Antibody substitutions at the surface of a DUF6922 domain

The surface covered by the antibody comprised a helix rich in lysine and arginine, the loop that followed it, and a neighbouring stretch of hydrophobic and acidic residues. It belonged to a DUF6922 domain-containing protein from Bacteroidota. All structures and binding changes described here were computed predictions, not measurements.

Target sequence: MSSYFNFIDTKALDKKIRSGEFPFSQKLFWDTAVEKIDLKKNQRYIIERVLTRGFLEDFYMLLQIYTTTEIKEALLKSKELDPKTINFCSNYFNIPKQEMHASSFYN

Starting antibody Fv: VH: EVQLVQSGAEVKKPGASVKVSCKASGYTFKYHAIHWVRQAPGQGLEWIGYIATYNGKPTYRRKFQGRVTMTADTSTSTVYMELSSLRSEDTAVYYCARFWSPEDPNAYWGQGTLVTVSS VL: DVQVTQSPSSLSASVGDRVTITCRSSQSSDDDDGDDDLSWYLHKPGKAPQLLIYEASNRASGVPDRFSGSGSGTDFTLTISSLQPEDFATYYCQQFYGTTYTFGQGTKVEIK

Predicted structure:
């Protein structure tokens, strides 16, 4: 995970995790109030939004907040991933593209 | 305004347990961790642990492992700290606090709860 | 366990004096072992602690500019440039290291 994150301030981000503040860029969630978002109940919604629209800082935070299993489960079931996100996540998480539900929309 | 309001003073016998509450208001409860700190008579401040309120996961100082339990109830915006197997040296004022964070570099403390352990 | 030692344990001073309190951590870890995550608190009996300094050198909101913090690594200093009547209190440093927070033992600043 190291080389992707070399030029972002991971120490500041780790402090946000410790403080318990909402860990992601709030502008990613324009369609709802952040106080209504639950990191556990809404985990697929959050994972999809961060992976399709988030910045590198948001991706770092995603990896800290959720387990690899939780992220992979969301990736397999999601219908909301675009081809760019499918390609990135296939490589990063070592998931065959054909196992991701969203890939069936892009032959 | 951010406020943390704690439950009232308690008197306990050795071997008992105590549960102190901390009710938060003025902010989004689930997005700020709550810490517990105590001060015994004539002693300094001692950090006990904290709880991440969004997932209820606590972190405790090793000294308190096995004796302390922290829980959070998001429906009432309340954190609880329970300390078991009380001894006389657990006599202290117990504080809950929201420590500084990158997006709000202020700290907010409850008024303190005196817990007295005596036979 | 991290040990955090303040010096002095107590001091007597007059209004207008310059006061310096030091904080030293026993932790020798090579990583950012709390050198940046060091806070200073003021505490008076019967009141909640008050944050003065966070991240070694940043004043919390509303804290007068006579309070300043410095240091890094294992050695940190709180300076009060001109002591005021409301500054007679006990001062604590607090370090985050690993997964836990540790307060120094405190420095009581008393009126001479």
């Amino acid at each position: 995970m190291s080389s992707y994150f070399n030029f972002i301030d991971t120490k500041a981000l780790d402090k946000k995790i410790r403080s318990g503040e909402f860990p992601f860029s709030q502008k990613l969630f324009w369609d709802t109030a952040v106080e209504k978002i639950d990191l556990k109940k809404n985990q697929r919604y959050i994972i999809e939004r961060v992976l399709t629209r988030g910045f590198l800082e948001d991706f770092y935070m995603l990896l800290q907040i959720y387990t690899t299993t939780e992220i992979k489960e969301a990736l397999l079931k999601s219908k909301e991933l675009d081809p760019k996100t499918i390609n990135f996540c296939s490589n990063y998480f070592n998931i065959p593209k054909q196992e991701m539900h969203a890939s069936s929309f892009y032959n | 305004e951010v406020q943390l309001v704690q439950s009232g003073a308690e008197v306990k016998k050795p071997g008992a347990s105590v549960k102190v509450s901390c009710k938060a208001s003025g902010y989004t409860f689930k997005y700020h961790a709550i810490h517990w700190v105590r001060q015994a008579p004539g002693q300094g401040l001692e950090w006990i642990g904290y709880i991440a309120t969004y997932n209820g996961k606590p972190t405790y100082r090793r000294k308190f492992q096995g004796r302390v339990t922290m829980t959070a109830d998001t429906s009432t915006s309340t954190v609880y700290m329970e300390l078991s197997s009380l001894r006389s040296e657990d006599t202290a004022v117990y504080y809950c606090a929201r420590f500084w964070s990158p997006e709000d570099p202020n700290a907010y403390w409850g008024q303190g709860t005196l817990v007295t352990v005596s036979s | 366990d991290v040990q955090v030692t303040q010096s002095p344990s107590s001091l007597s001073a007059s209004v207008g004096d310059r006061v310096t309190i030091t904080c030293r951590s026993s932790q020798s870890s090579d990583d950012d072992d709390g050198d940046d995550d060091l806070s200073w608190y003021l505490h008076k009996p019967g009141k909640a602690p008050q944050l003065l300094i966070y991240e070694a050198s940043n004043r919390a909101s509303g804290v007068p500019d006579r309070f300043s913090g410095s240091g890094s690594g294992t050695d940190f200093t709180l300076t009060i440039s001109s002591l005021q009547p409301e500054d007679f209190a006990t001062y604590y440093c607090q370090q985050f290291y690993g997964t836990t927070y540790t307060f120094g033992q405190g420095t009581k600043v008393e009126i001479k």

Residues were numbered sequentially along each chain, not by an antibody scheme. At the start, light-chain carboxylates paired with target K11, K15 and R18. The third heavy-chain binding loop met target K15, K16 and E21, while the first reached across to target F22, V34 and L39. A script chose the substitutions and applied each set to the running best.

Step 1 changed heavy-chain Y to G at position 54 and S to R at position 101, and light-chain D to G at position 37. The tyrosine had touched target L39, the serine had hydrogen-bonded to target E21, and the aspartate had paired with target R18. Predicted binding was greatly reduced, and the antibody could not be placed reliably. Two lost side chains and a bulky arginine were all plausible causes.

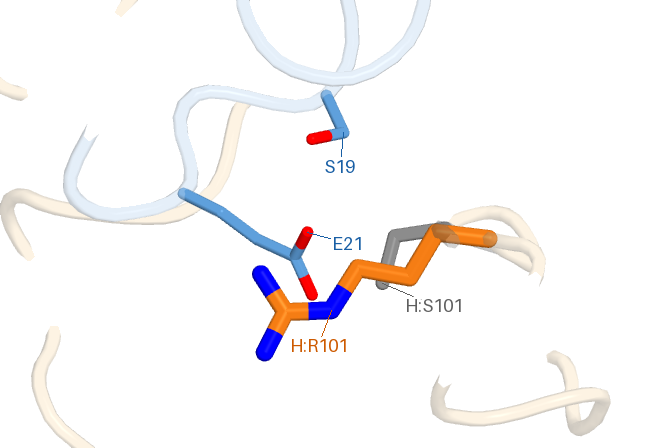
Heavy-chain S to R at position 101 near target S19 and E21, with the old side chain gray, the new one orange and target residues blue. In every panel, a dashed line is a polar contact in that particular model; the discussion ignores those that don't recur across predictions.

Step 2 changed heavy-chain H to Y at position 32 and D to Y at position 104, and light-chain F to E at position 96. The histidine had rested against target E21, which the aspartate only grazed, and the phenylalanine against target R18. Predicted binding was essentially unchanged, so the starting design was kept. In a shifted pose, heavy-chain Y32 hydrogen-bonded to target Q26, and light-chain E96 formed salt bridges with target K15 and R18. Losses elsewhere, including heavy-chain Y31's contact with target E21, may have offset these gains.

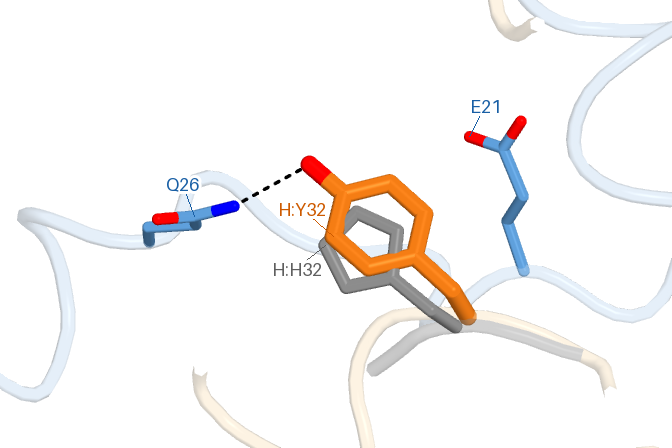
Heavy-chain H to Y at position 32 beside target E21 and Q26.

Step 3 changed heavy-chain Y to P at position 31, with light-chain E to Y at position 55 and Y to F at position 101. Heavy-chain Y31 had lain among target E21, F22, V34 and L39, while the light-chain residues had bonded to target K15 and R18, respectively. The variant ranked far lower and had no dependable pose. Proline lacks a backbone amide hydrogen, and the other substitutions removed a charge and a hydroxyl, so several polar contacts probably suffered.

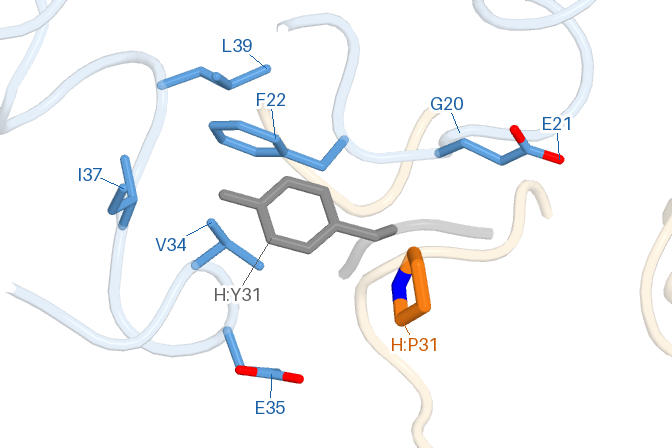
Heavy-chain Y to P at position 31 among target E21, F22, V34 and L39.

Step 4 changed heavy-chain Y to L at position 31, Y to N at position 54 and S to L at position 101. Both tyrosines had touched target L39, and the serine had bonded to target E21. The set was predicted to be very harmful. No reliable structure emerged, but losing both rings may have stripped the cover from the target's hydrophobic patch.

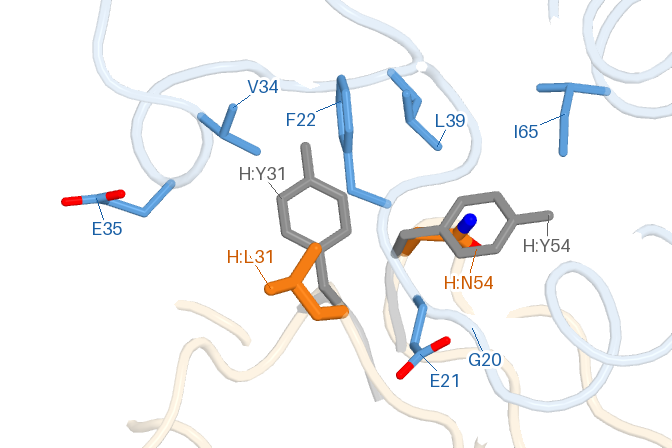
Heavy-chain Y to L at position 31 and Y to N at position 54 near target F22, V34 and L39.

Step 5 changed heavy-chain H to R at position 32, beside target E21, and light-chain D to G at position 36 and D to N at position 37, the partners of target K11 and R18. This was predicted to destabilize the complex severely, leaving its geometry uncertain. Removing two negative charges while adding a positive one probably suited the basic helix poorly.

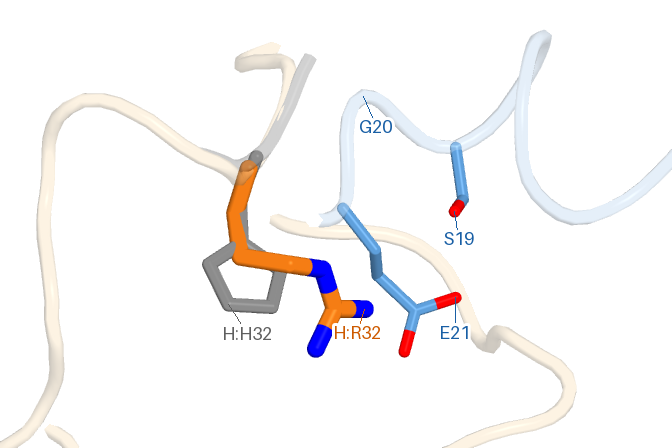
Heavy-chain H to R at position 32 beside target S19, G20 and E21.

Step 6 changed heavy-chain W to Q at position 100 and E to D at position 103, and light-chain T to S at position 99. The tryptophan had lain against target K15, the glutamate had paired with target K16 close to the like charge of target E21, and the threonine had made no lasting contact. Predicted binding was greatly improved, and all three substitutions entered the running best. Heavy-chain Q100 hydrogen-bonded to target K15, which also gained a salt bridge from light-chain D37. Heavy-chain D103 kept the glutamate's contacts, and the backbone of heavy-chain H32 bonded to target G20. A polar amide may have suited the lysine better than a bulky ring, although no substitution was tested alone.

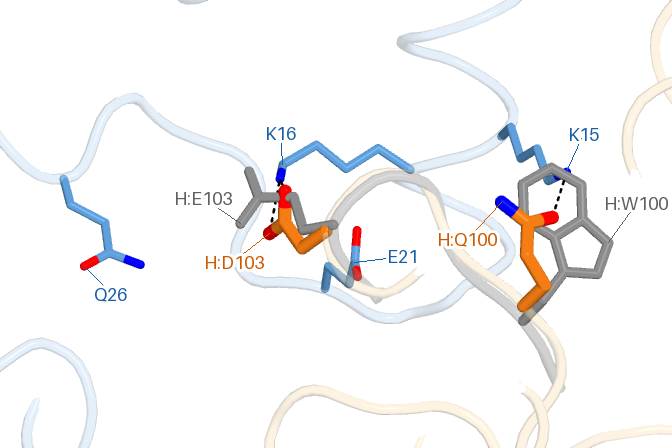
Heavy-chain E to D at position 103 and W to Q at position 100 with target K15, K16 and E21.

Step 7 changed heavy-chain Y to A at position 54 and S to R at position 101, and light-chain F to M at position 96. The tyrosine had covered target G20 and L39, the serine had bonded to target E21, and the phenylalanine had met target R18. The variant ranked far below the running best, with no trustworthy pose. As in step 1, a lost ring and a crowding arginine were possible causes.

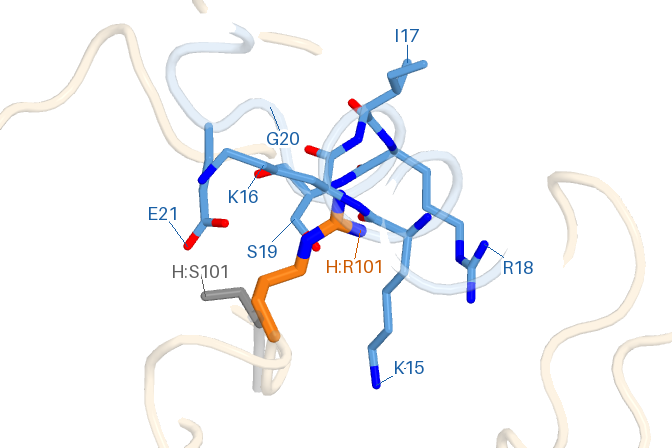
Heavy-chain S to R at position 101 along target K15 to E21.

Step 8 changed heavy-chain S to D at position 101, the partner of target E21, and light-chain D to P at position 33 and D to Y at position 36. In the running best, light-chain D33 rather than D36 held the salt bridge to target K11. The modelled interface deteriorated. Light-chain Y36 leaned against target K11, but the salt bridge was gone, and heavy-chain D101 brought a like charge near target E21. Both changes were probably electrostatically unfavourable.

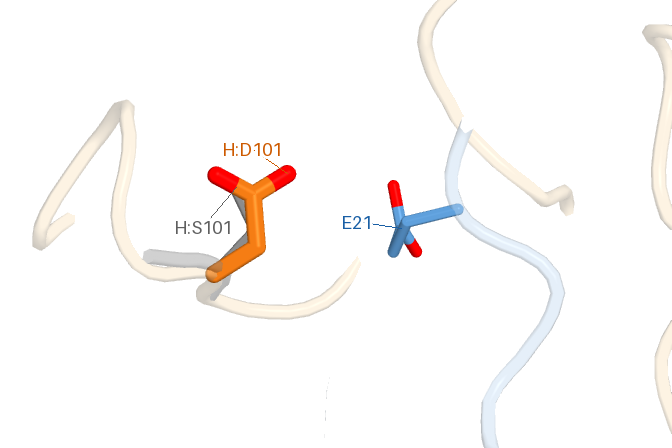
Heavy-chain S to D at position 101 beside target E21.

Step 9 changed heavy-chain P to N at position 102 and D to Y at position 103, and light-chain F to S at position 96. The proline had rested on target K15 and K16, the aspartate had paired with the latter, and the phenylalanine had touched target R18. Predicted binding was sharply reduced. The pose moved, both new heavy-chain residues met target E21 but neither lysine, and light-chain S96 made no steady contact, suggesting a looser hold on the helix.

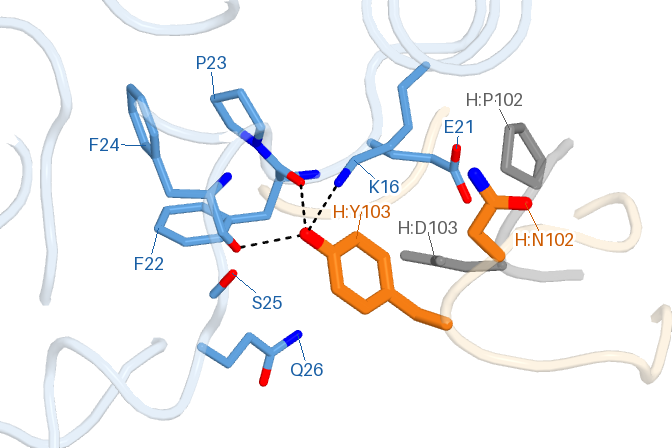
Heavy-chain D to Y at position 103 and P to N at position 102 near target K16, E21 and F22.

Step 10 changed heavy-chain T to N at position 28, against target E35, and light-chain D to R at position 37 and F to Y at position 96. The aspartate had bridged target K15 and R18, and the phenylalanine had touched the latter. The set was predicted to be harmful. The asparagine and tyrosine preserved their predecessors' contacts, whereas light-chain R37 faced the like charge of target R18, making charge reversal the likeliest cause.

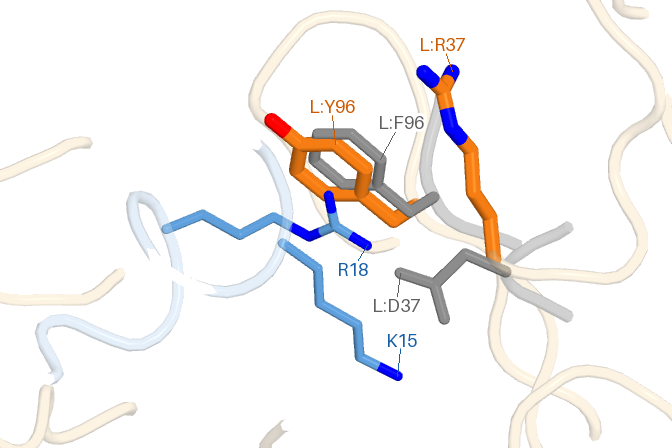
Light-chain D to R at position 37 and F to Y at position 96 with target K15 and R18.

Step 11 changed heavy-chain Y to Q at position 54, over target G20 and L39, heavy-chain S to K at position 101, beside target E21, and light-chain F to Y at position 96, against target R18. The modelled interface deteriorated greatly. Although heavy-chain K101 formed a salt bridge with target E21, heavy-chain D103 lost its bonds to target K16 and E21. The long lysine may have disturbed its own loop, and the glutamine may have been a poor replacement for a ring despite touching the same residues.

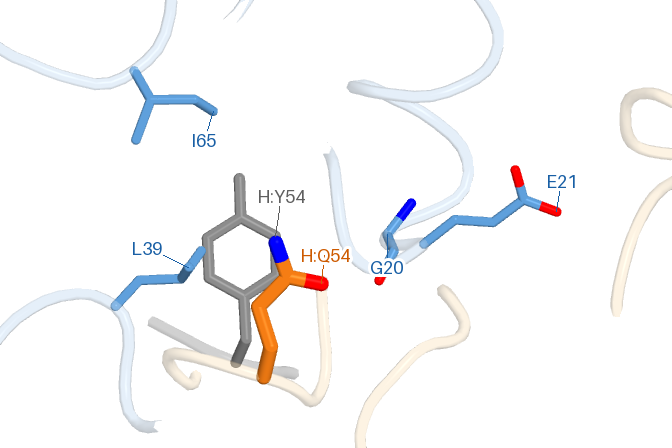
Heavy-chain Y to Q at position 54 near target G20, E21 and L39.

Step 12 changed heavy-chain S to Y at position 101 and P to Q at position 102, and light-chain F to Q at position 96. The serine had engaged target E21, the proline target K15 and K16, and the phenylalanine target R18. The variant ranked much lower, and its placement was unresolved. Larger side chains may not have fitted between the heavy-chain loop and the helix.

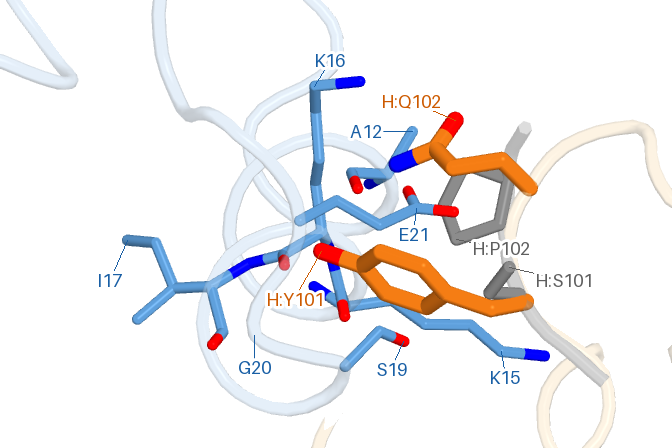
Heavy-chain P to Q at position 102 and S to Y at position 101 near target K15, K16 and E21.

Step 13 changed heavy-chain S to Y at position 101 and P to W at position 102, and light-chain E to W at position 55. The heavy-chain pair had contacted target K15, K16 and E21, and the glutamate had paired with target K15. These substitutions were predicted to destabilize the complex strongly. Without a credible pose, crowding and a lost salt bridge could only be inferred.

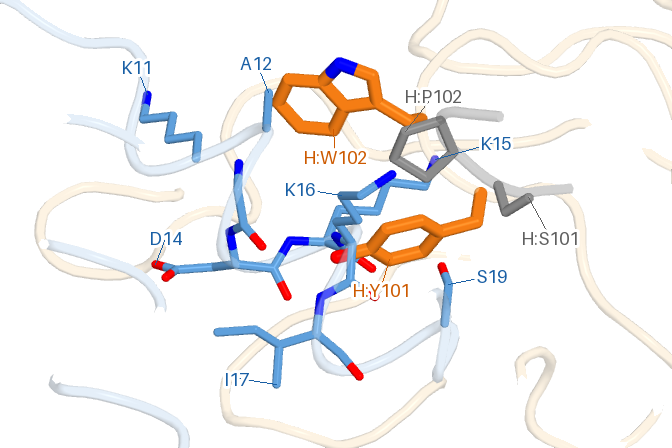
Heavy-chain P to W at position 102 and S to Y at position 101 near target A12, K15 and K16.

Step 14 changed heavy-chain Y to L at position 54, over target G20 and L39, and light-chain D to N at position 33 and F to M at position 96, the partners of target K11 and R18. Predicted binding was much reduced. The methionine kept its contact, but the leucine no longer reached target G20, the asparagine only brushed target K11, and heavy-chain Y31 left target L39. Thinner packing and the missing charge probably both contributed.

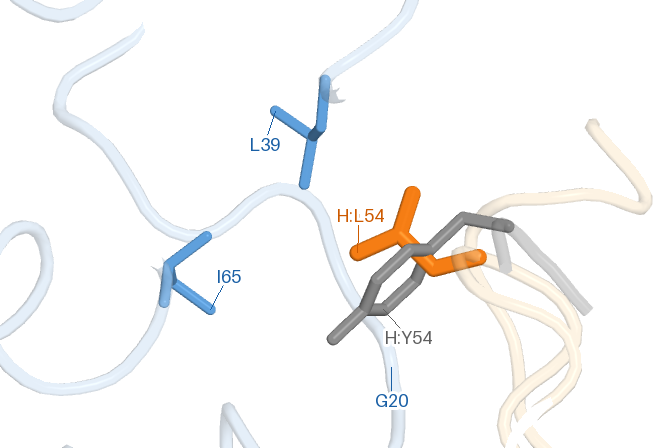
Heavy-chain Y to L at position 54 with target G20, L39 and I65.

Step 15 changed heavy-chain Y to I at position 31, F to L at position 99 and P to V at position 102. The tyrosine had contacted target E21, F22, V34, I37 and L39, the phenylalanine had lacked a steady partner, and the proline had rested on target K15 and K16. The set was predicted to be helpful and was carried forward. The pose shifted, with heavy-chain I31 touching target F22 and Q26 and forming a backbone hydrogen bond to the former. Heavy-chain V102 retained both lysine contacts, and the backbone of heavy-chain F29 bonded to target E35. Compact, branched side chains may have allowed a better seating, but their contributions could not be separated.

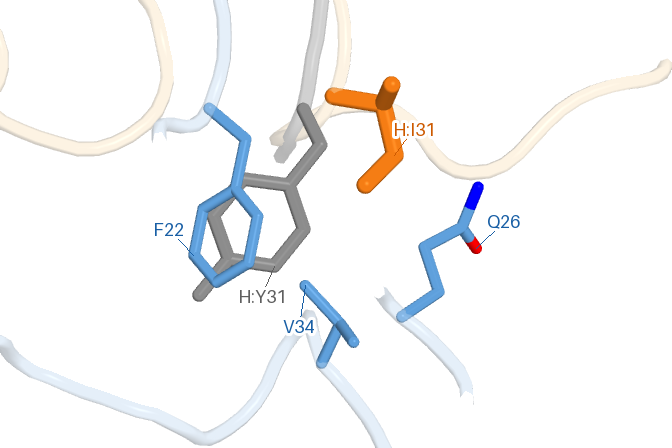
Heavy-chain Y to I at position 31 with target F22, Q26 and V34.

The best design overall combined the substitutions of steps 6 and 15. It ranked far higher than the starting design, and its interface was predicted with confidence.

Final antibody Fv: VH: EVQLVQSGAEVKKPGASVKVSCKASGYTFKIHAIHWVRQAPGQGLEWIGYIATYNGKPTYRRKFQGRVTMTADTSTSTVYMELSSLRSEDTAVYYCARLQSVDDPNAYWGQGTLVTVSS VL: DVQVTQSPSSLSASVGDRVTITCRSSQSSDDDDGDDDLSWYLHKPGKAPQLLIYEASNRASGVPDRFSGSGSGTDFTLTISSLQPEDFATYYCQQFYGSTYTFGQGTKVEIK

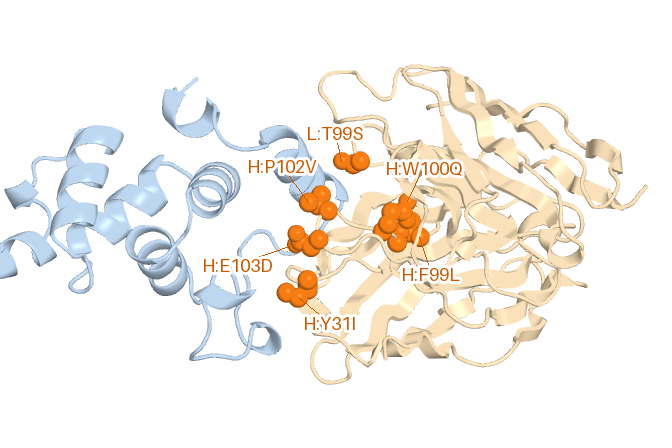
The whole final complex, with the target pale blue, the antibody pale orange and side chains that differ from the start as orange spheres.

Taken together, the predictions favoured acidic residues facing the basic helix: light-chain D37 and E55 at target K15, and heavy-chain D103 at target K16. They also favoured a compact nonpolar residue at heavy-chain position 102 and a small, neutral serine at 101, with glutamine at 100 belonging to the most helpful set. Heavy-chain Y54 spread its ring over target G20 to P23 and L39, while heavy-chain residues 28 to 33 supplied backbone hydrogen bonds and packing, with isoleucine or tyrosine workable at 31. Light-chain F96 covered target R18, although glutamate there was part of a harmless set. Because substitutions always came in threes, these preferences remained inferences. The predictions consistently disfavoured sets that removed light-chain carboxylates facing the helix, replaced the ring at heavy-chain position 54, or put a bulky or charged side chain at heavy-chain position 101.